The target is a helix-turn-helix protein from the Terrabacteria group, a class best known for binding DNA; the sequence here may be just one domain of it. The binder is an antibody Fv, a heavy-chain and a light-chain variable domain. Everything below, structures and outcomes alike, comes from computation; nothing has been tested at the bench.

Target sequence: MDYRTYKMKTFAEKPEVRAEYEQLGPQYEAICAAIESRKAAGLTQKQLAEKMGTAQANISRFENGNSNPSLEFLQKMAACMGKTLHVSFE

Starting binder: VH: EVHLLESGGNLVQPGGSLRLSCAASGFTFFHPAMSWVRQAPGKGLEWVSGVDPLGHLTDYADAVKGRFTITRDNSKNTLYLQMNSLRAEDTAIYYCAKNATLTYEPLFDSWGQGTLVTVSS VL: DIQMTQSPSSLSASVGDRVTITCQASQDISYDLAWYQQKPGKAPELRIYDAISLHTGVPSRFSGSGSGTDFTFTISSLQPEDIATYYCQQYKSLPATFGPGTKVDIK

Predicted starting complex, target first:
Amino acid sequence: MDYRTYKMKTFAEKPEVRAEYEQLGPQYEAICAAIESRKAAGLTQKQLAEKMGTAQANISRFENGNSNPSLEFLQKMAACMGKTLHVSFE
Amino acid sequence: EVHLLESGGNLVQPGGSLRLSCAASGFTFFHPAMSWVRQAPGKGLEWVSGVDPLGHLTDYADAVKGRFTITRDNSKNTLYLQMNSLRAEDTAIYYCAKNATLTYEPLFDSWGQGTLVTVSS
Amino acid sequence: DIQMTQSPSSLSASVGDRVTITCQASQDISYDLAWYQQKPGKAPELRIYDAISLHTGVPSRFSGSGSGTDFTFTISSLQPEDIATYYCQQYKSLPATFGPGTKVDIK
């Protein structure tokens, strides 16, 4: 069972675990989604940085949790991976 | 700076148990997944186990499944490996390793110096 | 499991020589390949990730290339401090698997 399938199964079976992960907040969620999307696109950090016109170090700092990115940064990253960034307040 | 320090390695008889600890500092501990990687004397590297950032998702190499349990205590910045039913082939230096990103991806950007486990009668 | 092989198992070269190590994966791992340096008596250290990218603080004489199943690690000008065993490692899927290592010595 791959990690993504294991994670989704665990969240479905144990809603308290899902709730713990959701409490990490939108920064954590955005980082994990971006890493998963980059991997699904078959892109290295360097290749994504080149598409965005930024330094590879900016992708690395974002993915290891050492930066708090702007909405503009996230929108550009999503676009470079063929995705759309959606934000909601609930 | 990232610092990982393993402890708990010892000489034990086959069938025995040990608990390894890894004290971590220099990063936000609950961000990355963490792993144990071992190296038998004179041999190469072998991934043993990994745990996700909150300690709920775990995986194990086939050779250790059912005998080893990885846990983490994010309040103490500590990673653990409970090793039961130890065998001679478990003799190795055990390294604590930090994953490079927040995902479970086993890319290791920081390593401890290791702790020696010897399983001998 | 994805099996990793390395060639050569060992080599000796002179200071200033170009050193090349190859690594093969048993199936396509895209760019999910790392190279680690382990000096005698020390822990491994990450040198290359994403097959081609230098880890922070790694000297520019180190480089990586390849994708898919065939990968190369190069030291453009070997230095005395580069004496170590070098391991490739795939991180495409679990379990993470390492190559058997290449021991690099100075003549």

Numbering runs sequentially along each chain, so it won't match the usual antibody schemes.

The site is mostly helical, and the two chains divide it. The heavy chain covers an aromatic, greasy stretch: target Tyr3, Tyr6, Tyr21, Leu24, Tyr28, Ile31 and Ile35, with Glu20 at its side. The light chain sits over a polar patch of target Thr44, Gln45, Gln47 and Gln56. Target Lys39 lies between them, modelled in salt bridges with heavy-chain Glu105 and light-chain Asp32. The starting binder is the first reference, and each trial is compared with the reference of the moment.

Trial 1: heavy-chain H31Y and Y104F

Two mutations come together. His31, in CDR-H1, rests against target Gly65. Tyr104, in CDR-H3, rests against target Tyr3.

Note: H31Y with Y104F is expected to leave the complex with the target about unchanged, so the reference stays as it was.

In the model, Tyr31 keeps Gly65 and adds target Tyr28, while Phe104 stays on target Tyr3. Light-chain Tyr31 loses its hydrogen bond to target Gln47. The likely reading is that residue 104 meets Tyr3 mainly through its ring, which phenylalanine retains.

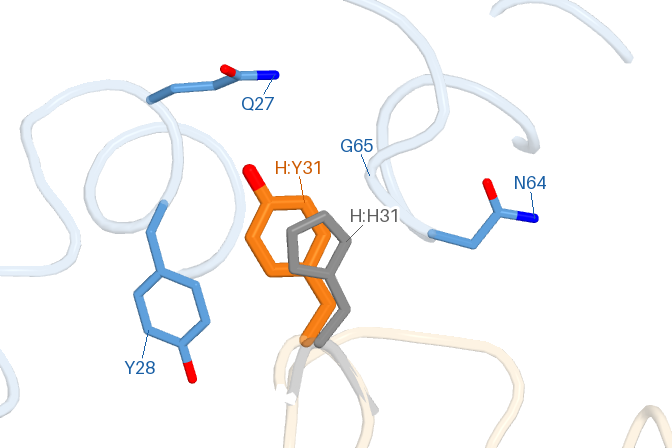
Heavy-chain H31Y, with target residues Gln27, Tyr28, Asn64 and Gly65. The close-ups each come from a single predicted structure, whose polar contacts are dashed; the discussion ignores those that don't recur across predictions.

Trial 2: heavy-chain L57K and T101N

Leu57, in CDR-H2, contacts target Tyr3, Tyr6, Lys7 and Thr10. Thr101, in CDR-H3, touches target Ile35 and Glu63.

L57K and T101N in the binder: this pair is predicted to strengthen binding to the target. Both mutations carry forward into a new reference.

Lys57 keeps the two tyrosines but leaves Lys7 and Thr10; Asn101 keeps only Ile35. Nearby, heavy-chain Asp52 gains a hydrogen bond and packing with target Tyr3, and the backbone of His56 hydrogen-bonds to target Tyr6. A positive charge beside aromatic rings is often favorable, which may help here, but the trial can't split the credit between the two mutations.

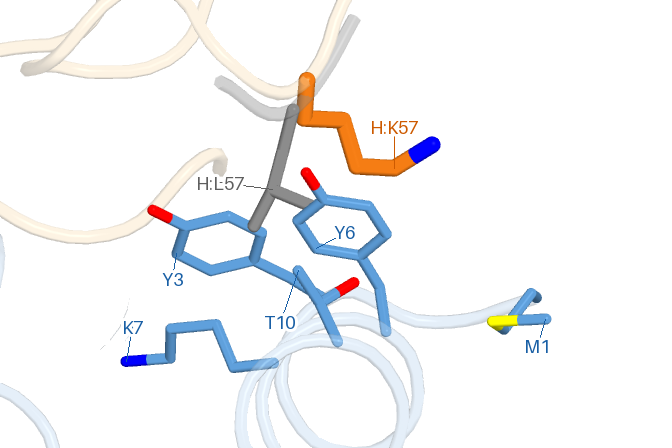
Heavy-chain L57K, with target residues Met1, Tyr3, Tyr6, Lys7 and Thr10.

Trial 3: heavy-chain K57R and L102V

Lys57 sits against target Tyr3 and Tyr6. Leu102, in CDR-H3, sits against target Tyr28 and Ile31.

If you make K57R and L102V in this binder, predicted binding to the target goes up. Both are kept, and the reference moves again.

Arg57 holds the two tyrosines and its side chain adds a hydrogen bond to the backbone of target Met1. Val102 keeps Tyr28 and Ile31 and reaches target Cys32. Arginine retains the positive charge and offers more hydrogen-bonding groups than lysine, a plausible source of gain, though L102V may contribute too.

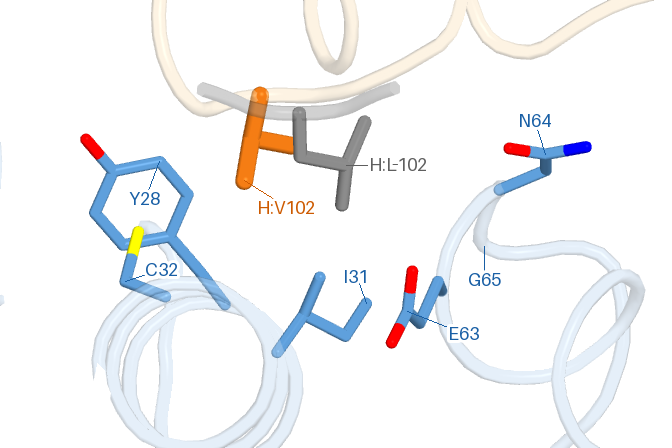
Heavy-chain L102V, with target residues Tyr28, Ile31, Cys32, Glu63, Asn64 and Gly65.

Trial 4: heavy-chain R57D

This is a single mutation. Arg57 contacts target Tyr3 and Tyr6 and hydrogen-bonds to the backbone of Met1.

Variant R57D behaves, in the predictions, as a badly compromised binder. The reference keeps Arg57.

Asp57 touches target Tyr6 and Thr10 only. Heavy-chain Tyr104 picks up Tyr6, but Asp52 loses its contacts with target Tyr3 and the His56 backbone loses its bond to Tyr6. The probable cause is the reversed charge: a short acid can't replace what a long, positive side chain does beside these rings.

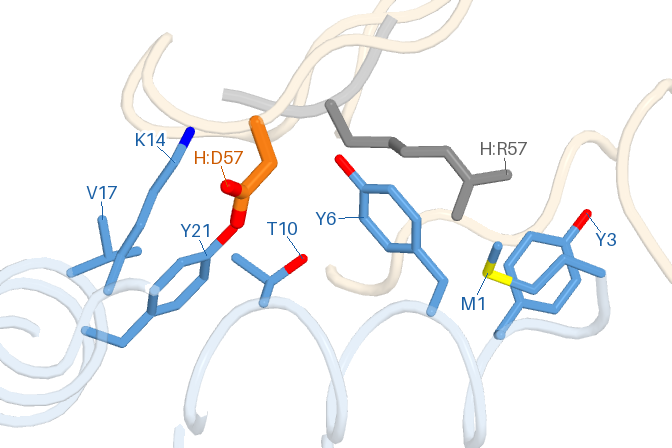
Heavy-chain R57D, with target residues Met1, Tyr3, Tyr6, Thr10, Lys14, Val17 and Tyr21.

Trial 5: heavy-chain G55L and light-chain Y31L

Gly55, in CDR-H2, makes only slight contact with target Tyr21. Light-chain Tyr31, in CDR-L1, rests on target Thr44 and hydrogen-bonds to Gln47.

Here's my read on G55L with light-chain Y31L: probably a large loss in affinity, going by the predictions. Neither is kept.

Leu55 gains plenty of contact, with target Tyr3, Tyr6, Lys7, Phe11 and Tyr21. Yet heavy-chain Asp52 loses its packing on Tyr3 and its hydrogen bond to Tyr21, and light-chain Leu31 has no steady contact at all. Leucine can't make the hydrogen bond that tyrosine made to Gln47, and that may be part of the cost; the shares of the two mutations remain unknown.

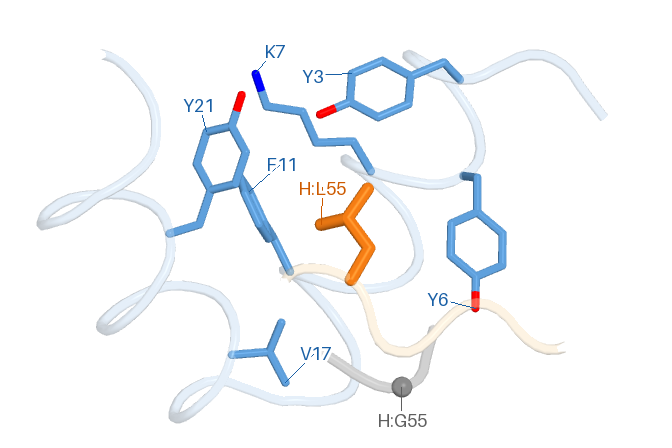
Heavy-chain G55L, the old binder laid onto the new pose, with target residues Tyr3, Tyr6, Lys7, Phe11, Val17 and Tyr21.

Trial 6: heavy-chain T103I

Thr103, in CDR-H3, sits against target Ile35.

Note: T103I is expected to weaken the complex with the target considerably. Thr103 stays in the reference.

Ile103 keeps Ile35 and adds target Cys32, so the local picture looks fine. The losses are elsewhere: heavy-chain Asp52 trades target Tyr3 for Tyr6, and Arg57 drops its bond to the Met1 backbone. The contacts don't show why a greasier residue at 103 would bring this about.

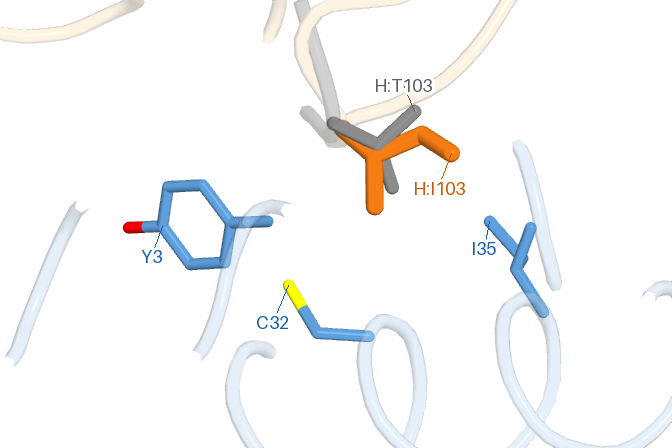
Heavy-chain T103I, with target residues Tyr3, Cys32 and Ile35.

Trial 7: heavy-chain R57D and E105G

R57D returns, now with a partner. Arg57 has the tyrosine and Met1 contacts described above; Glu105, in CDR-H3, forms a salt bridge with target Lys39.

R57D and E105G in the binder: together they are predicted to weaken binding to the target severely. The reference is unchanged.

Neither new residue is placed reliably in the model, so there are no new contacts to interpret. Glycine has no charge to pair with Lys39, which probably hurts, but R57D alone already fares far worse, so the cost of E105G isn't isolated.

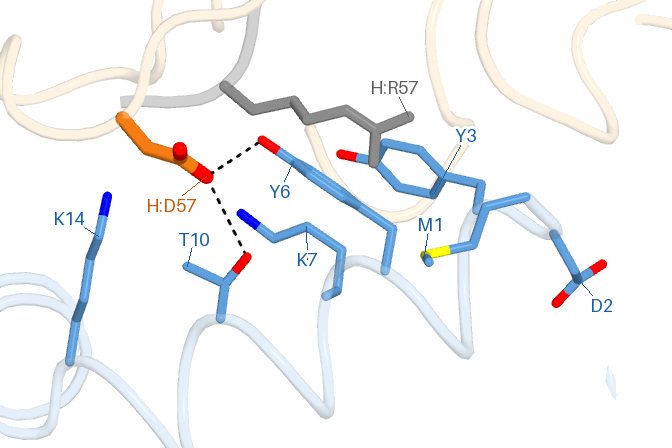
Heavy-chain R57D, with target residues Met1, Asp2, Tyr3, Tyr6, Lys7, Thr10 and Lys14.

Trial 8: heavy-chain D109R

Asp109, near the end of CDR-H3, has no steady contact with the target.

If you make D109R in this binder, predicted binding to the target goes down sharply. Asp109 stays.

Arg109 gains a hydrogen bond to target Asn64, and heavy-chain Thr103 reaches Cys32. Against that, Asp52 lets go of target Tyr3 and the His56 backbone lets go of Tyr6. Perhaps the larger, oppositely charged side chain disturbs the loop itself; the contacts alone don't settle it.

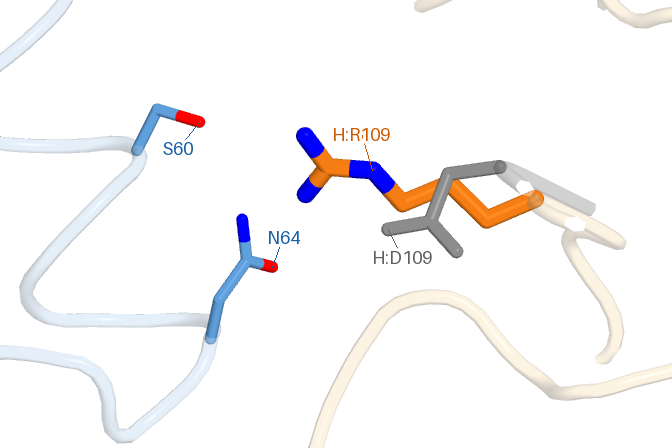
Heavy-chain D109R, with target residues Ser60 and Asn64.

Trial 9: heavy-chain L54D

Leu54, in CDR-H2, nestles against target Glu20, Tyr21 and Leu24.

Variant L54D behaves, in the predictions, as a heavily compromised binder. Leu54 stays.

The whole pose shifts. Asp54 hydrogen-bonds to target Tyr3 and touches Tyr21, but Glu20 and Leu24 are lost, and neighboring Asp52 gives up its hydrogen bonds to Tyr3 and Tyr21. A likely reason is that an acid suits neither greasy Leu24 nor negatively charged Glu20.

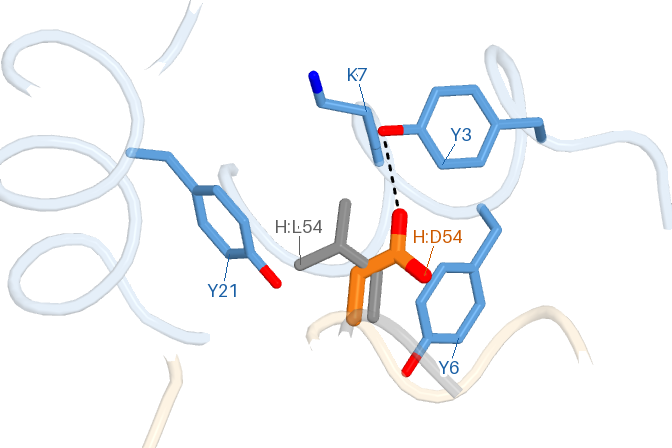
Heavy-chain L54D, the old binder laid onto the new pose, with target residues Tyr3, Tyr6, Lys7 and Tyr21.

Trial 10: light-chain D50N

Asp50, in CDR-L2, forms a salt bridge with target Arg38, rests on Thr44, and hydrogen-bonds through its side chain to the backbone of Gln45.

Here's my read on light-chain D50N: probably a large loss in affinity, as the model sees it. Asp50 stays.

The model can't place Asn50 with any certainty. Asparagine is nearly the same size as aspartate but neutral, so the missing charge is the natural suspect: it can't form the salt bridge to Arg38.

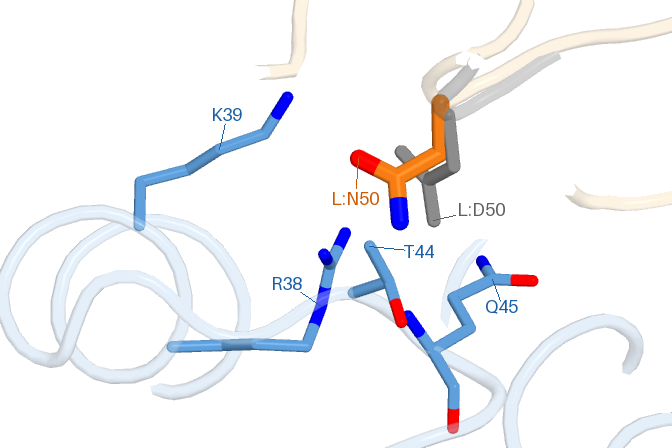
Light-chain D50N, the variant laid onto the earlier design's pose, with target residues Arg38, Lys39, Thr44 and Gln45.

Trial 11: heavy-chain Y104W

Tyr104 rests against target Tyr3.

Note: Y104W is expected to weaken the complex with the target, though less drastically than D50N. Tyr104 stays.

Trp104 spreads over target Tyr6, Lys7, Thr10, Phe11 and Tyr21 but leaves Tyr3. Asp52 loses Tyr3 as well, and the His56 backbone loses Tyr6. The extra bulk of tryptophan probably displaces its neighbors, and the added contacts don't make up for it.

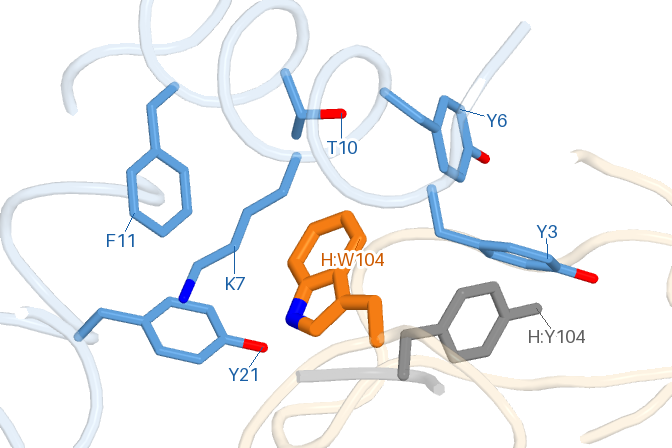
Heavy-chain Y104W, with target residues Tyr3, Tyr6, Lys7, Thr10, Phe11 and Tyr21.

Trial 12: heavy-chain F29R

Phe29, in CDR-H1, has no steady contact with the target.

F29R in the binder: this mutation is predicted to strengthen binding to the target. It carries forward into a new reference.

Arg29 hydrogen-bonds to target Gln27. Beside it, heavy-chain Thr28 settles on Gly65 and Asn66, and Phe30 trades Leu24 for Gln27. Val102 loses Ile31, so the gain isn't free. A long polar side chain finding a polar partner is the simplest explanation.

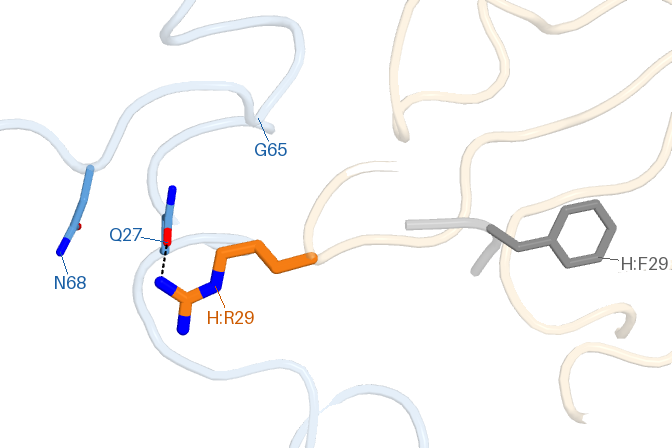
Heavy-chain F29R, the old binder laid onto the new pose, with target residues Gln27, Gly65 and Asn68.

Trial 13: light-chain Y49K

Tyr49, a framework residue beside CDR-L2, hydrogen-bonds to target Gln45 and Gln56 and rests on Gln45.

If you make light-chain Y49K in this binder, predicted binding to the target goes down. Tyr49 stays.

Lys49 still hydrogen-bonds to Gln45 but swaps Gln56 for Ser60, and the packing on Gln45 goes. Losing the flat aromatic surface probably accounts for some of the drop.

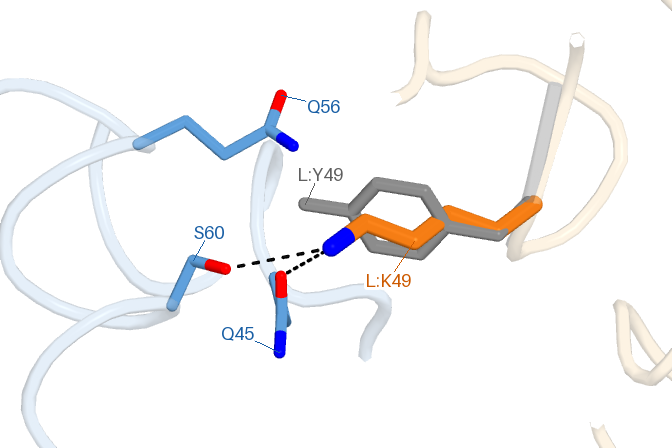
Light-chain Y49K, with target residues Gln45, Gln56 and Ser60.

Trial 14: heavy-chain R57L and Y104F

Arg57 contacts target Tyr3 and Tyr6, with its side chain bonded to the Met1 backbone and its own backbone bonded to Tyr6. Tyr104 rests on Tyr3.

Variant R57L with Y104F behaves, in the predictions, as a compromised binder. Neither is kept.

Leu57 touches target Tyr6, Lys7 and Thr10, while Phe104 keeps Tyr3. Asp52 loses Tyr3 once more, despite new backbone hydrogen bonds from Leu54, Thr58 and Val102. Leucine has neither arginine's charge nor its hydrogen bonds, so R57L is the likelier culprit, but the pair isn't separated.

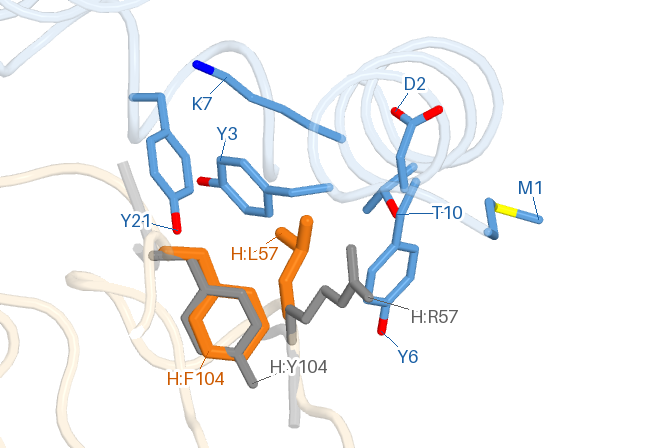
Heavy-chain R57L and Y104F, with target residues Met1, Asp2, Tyr3, Tyr6, Lys7, Thr10 and Tyr21.

Trial 15: heavy-chain H31T and light-chain I52D

His31 no longer has steady contact with the target. Light-chain Ile52, in CDR-L2, rests on target Thr44.

Here's my read on H31T with light-chain I52D: probably no real difference in predicted affinity. The reference stands.

Thr31 makes no steady contact either, and light-chain Asp52 only grazes Thr44 and Lys46. Light-chain Ser53 loses its hydrogen bond to Gln56, while heavy-chain Phe30 gains Gly65. Probably neither original side chain contributes much here, though opposing effects could also cancel.

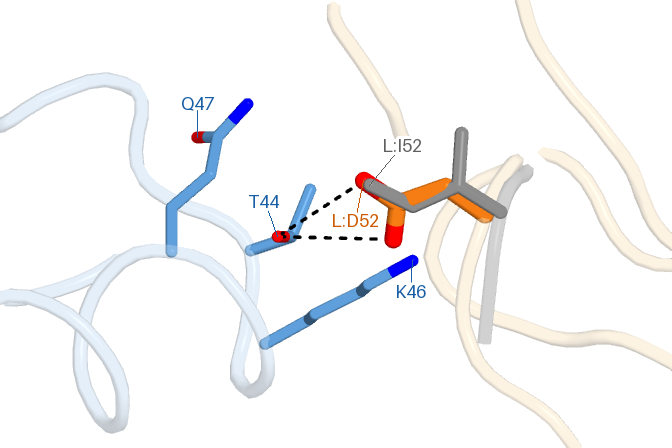
Light-chain I52D, with target residues Thr44, Lys46 and Gln47.

The overall best

The best design is the reference from trial 12: the starting binder plus heavy-chain F29R, L57R, T101N and L102V. It is predicted to bind far better than the start, and its interface is modelled with confidence.

Final binder: VH: EVHLLESGGNLVQPGGSLRLSCAASGFTRFHPAMSWVRQAPGKGLEWVSGVDPLGHRTDYADAVKGRFTITRDNSKNTLYLQMNSLRAEDTAIYYCAKNANVTYEPLFDSWGQGTLVTVSS VL: DIQMTQSPSSLSASVGDRVTITCQASQDISYDLAWYQQKPGKAPELRIYDAISLHTGVPSRFSGSGSGTDFTFTISSLQPEDIATYYCQQYKSLPATFGPGTKVDIK

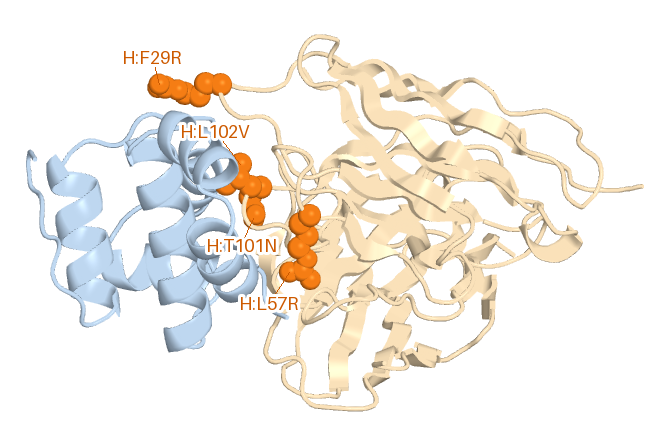
The whole final complex, with the target in pale blue, the binder in pale orange, and the side chains that differ from the start as orange spheres.

What this target wants from a binder

The predictions favor a long, positive side chain at heavy-chain 57, beside target Tyr3 and Tyr6. Lysine and then arginine arrive in improved pairs, aspartate alone fares far worse, and leucine does worse in a pair. Heavy-chain Asp52 deserves protection too: its contact with Tyr3 appears in an improved design and is lost or reduced in many of the weakened ones, though that is an association, not proof.

Keep Leu54 greasy against Tyr21 and Leu24. At 104, a tyrosine-sized ring seems right; tryptophan is too much, and phenylalanine is unresolved because it only appears in pairs. Keep Thr103 and Asp109, even though their contacts don't explain their importance. Arginine at 29 is favored for its reach to Gln27. Valine at 102 and asparagine at 101 come with gains but are never tested alone.

On the light chain, the predictions favor a negative charge at 50, facing Arg38, and tyrosine at 49, over Gln45 and Gln56. Position 52 looks tolerant, with the doubt that goes with a paired trial. Above all, avoid judging a mutation by its new contacts alone: G55L, T103I and Y104W all add some, and all sit in designs predicted to be weaker.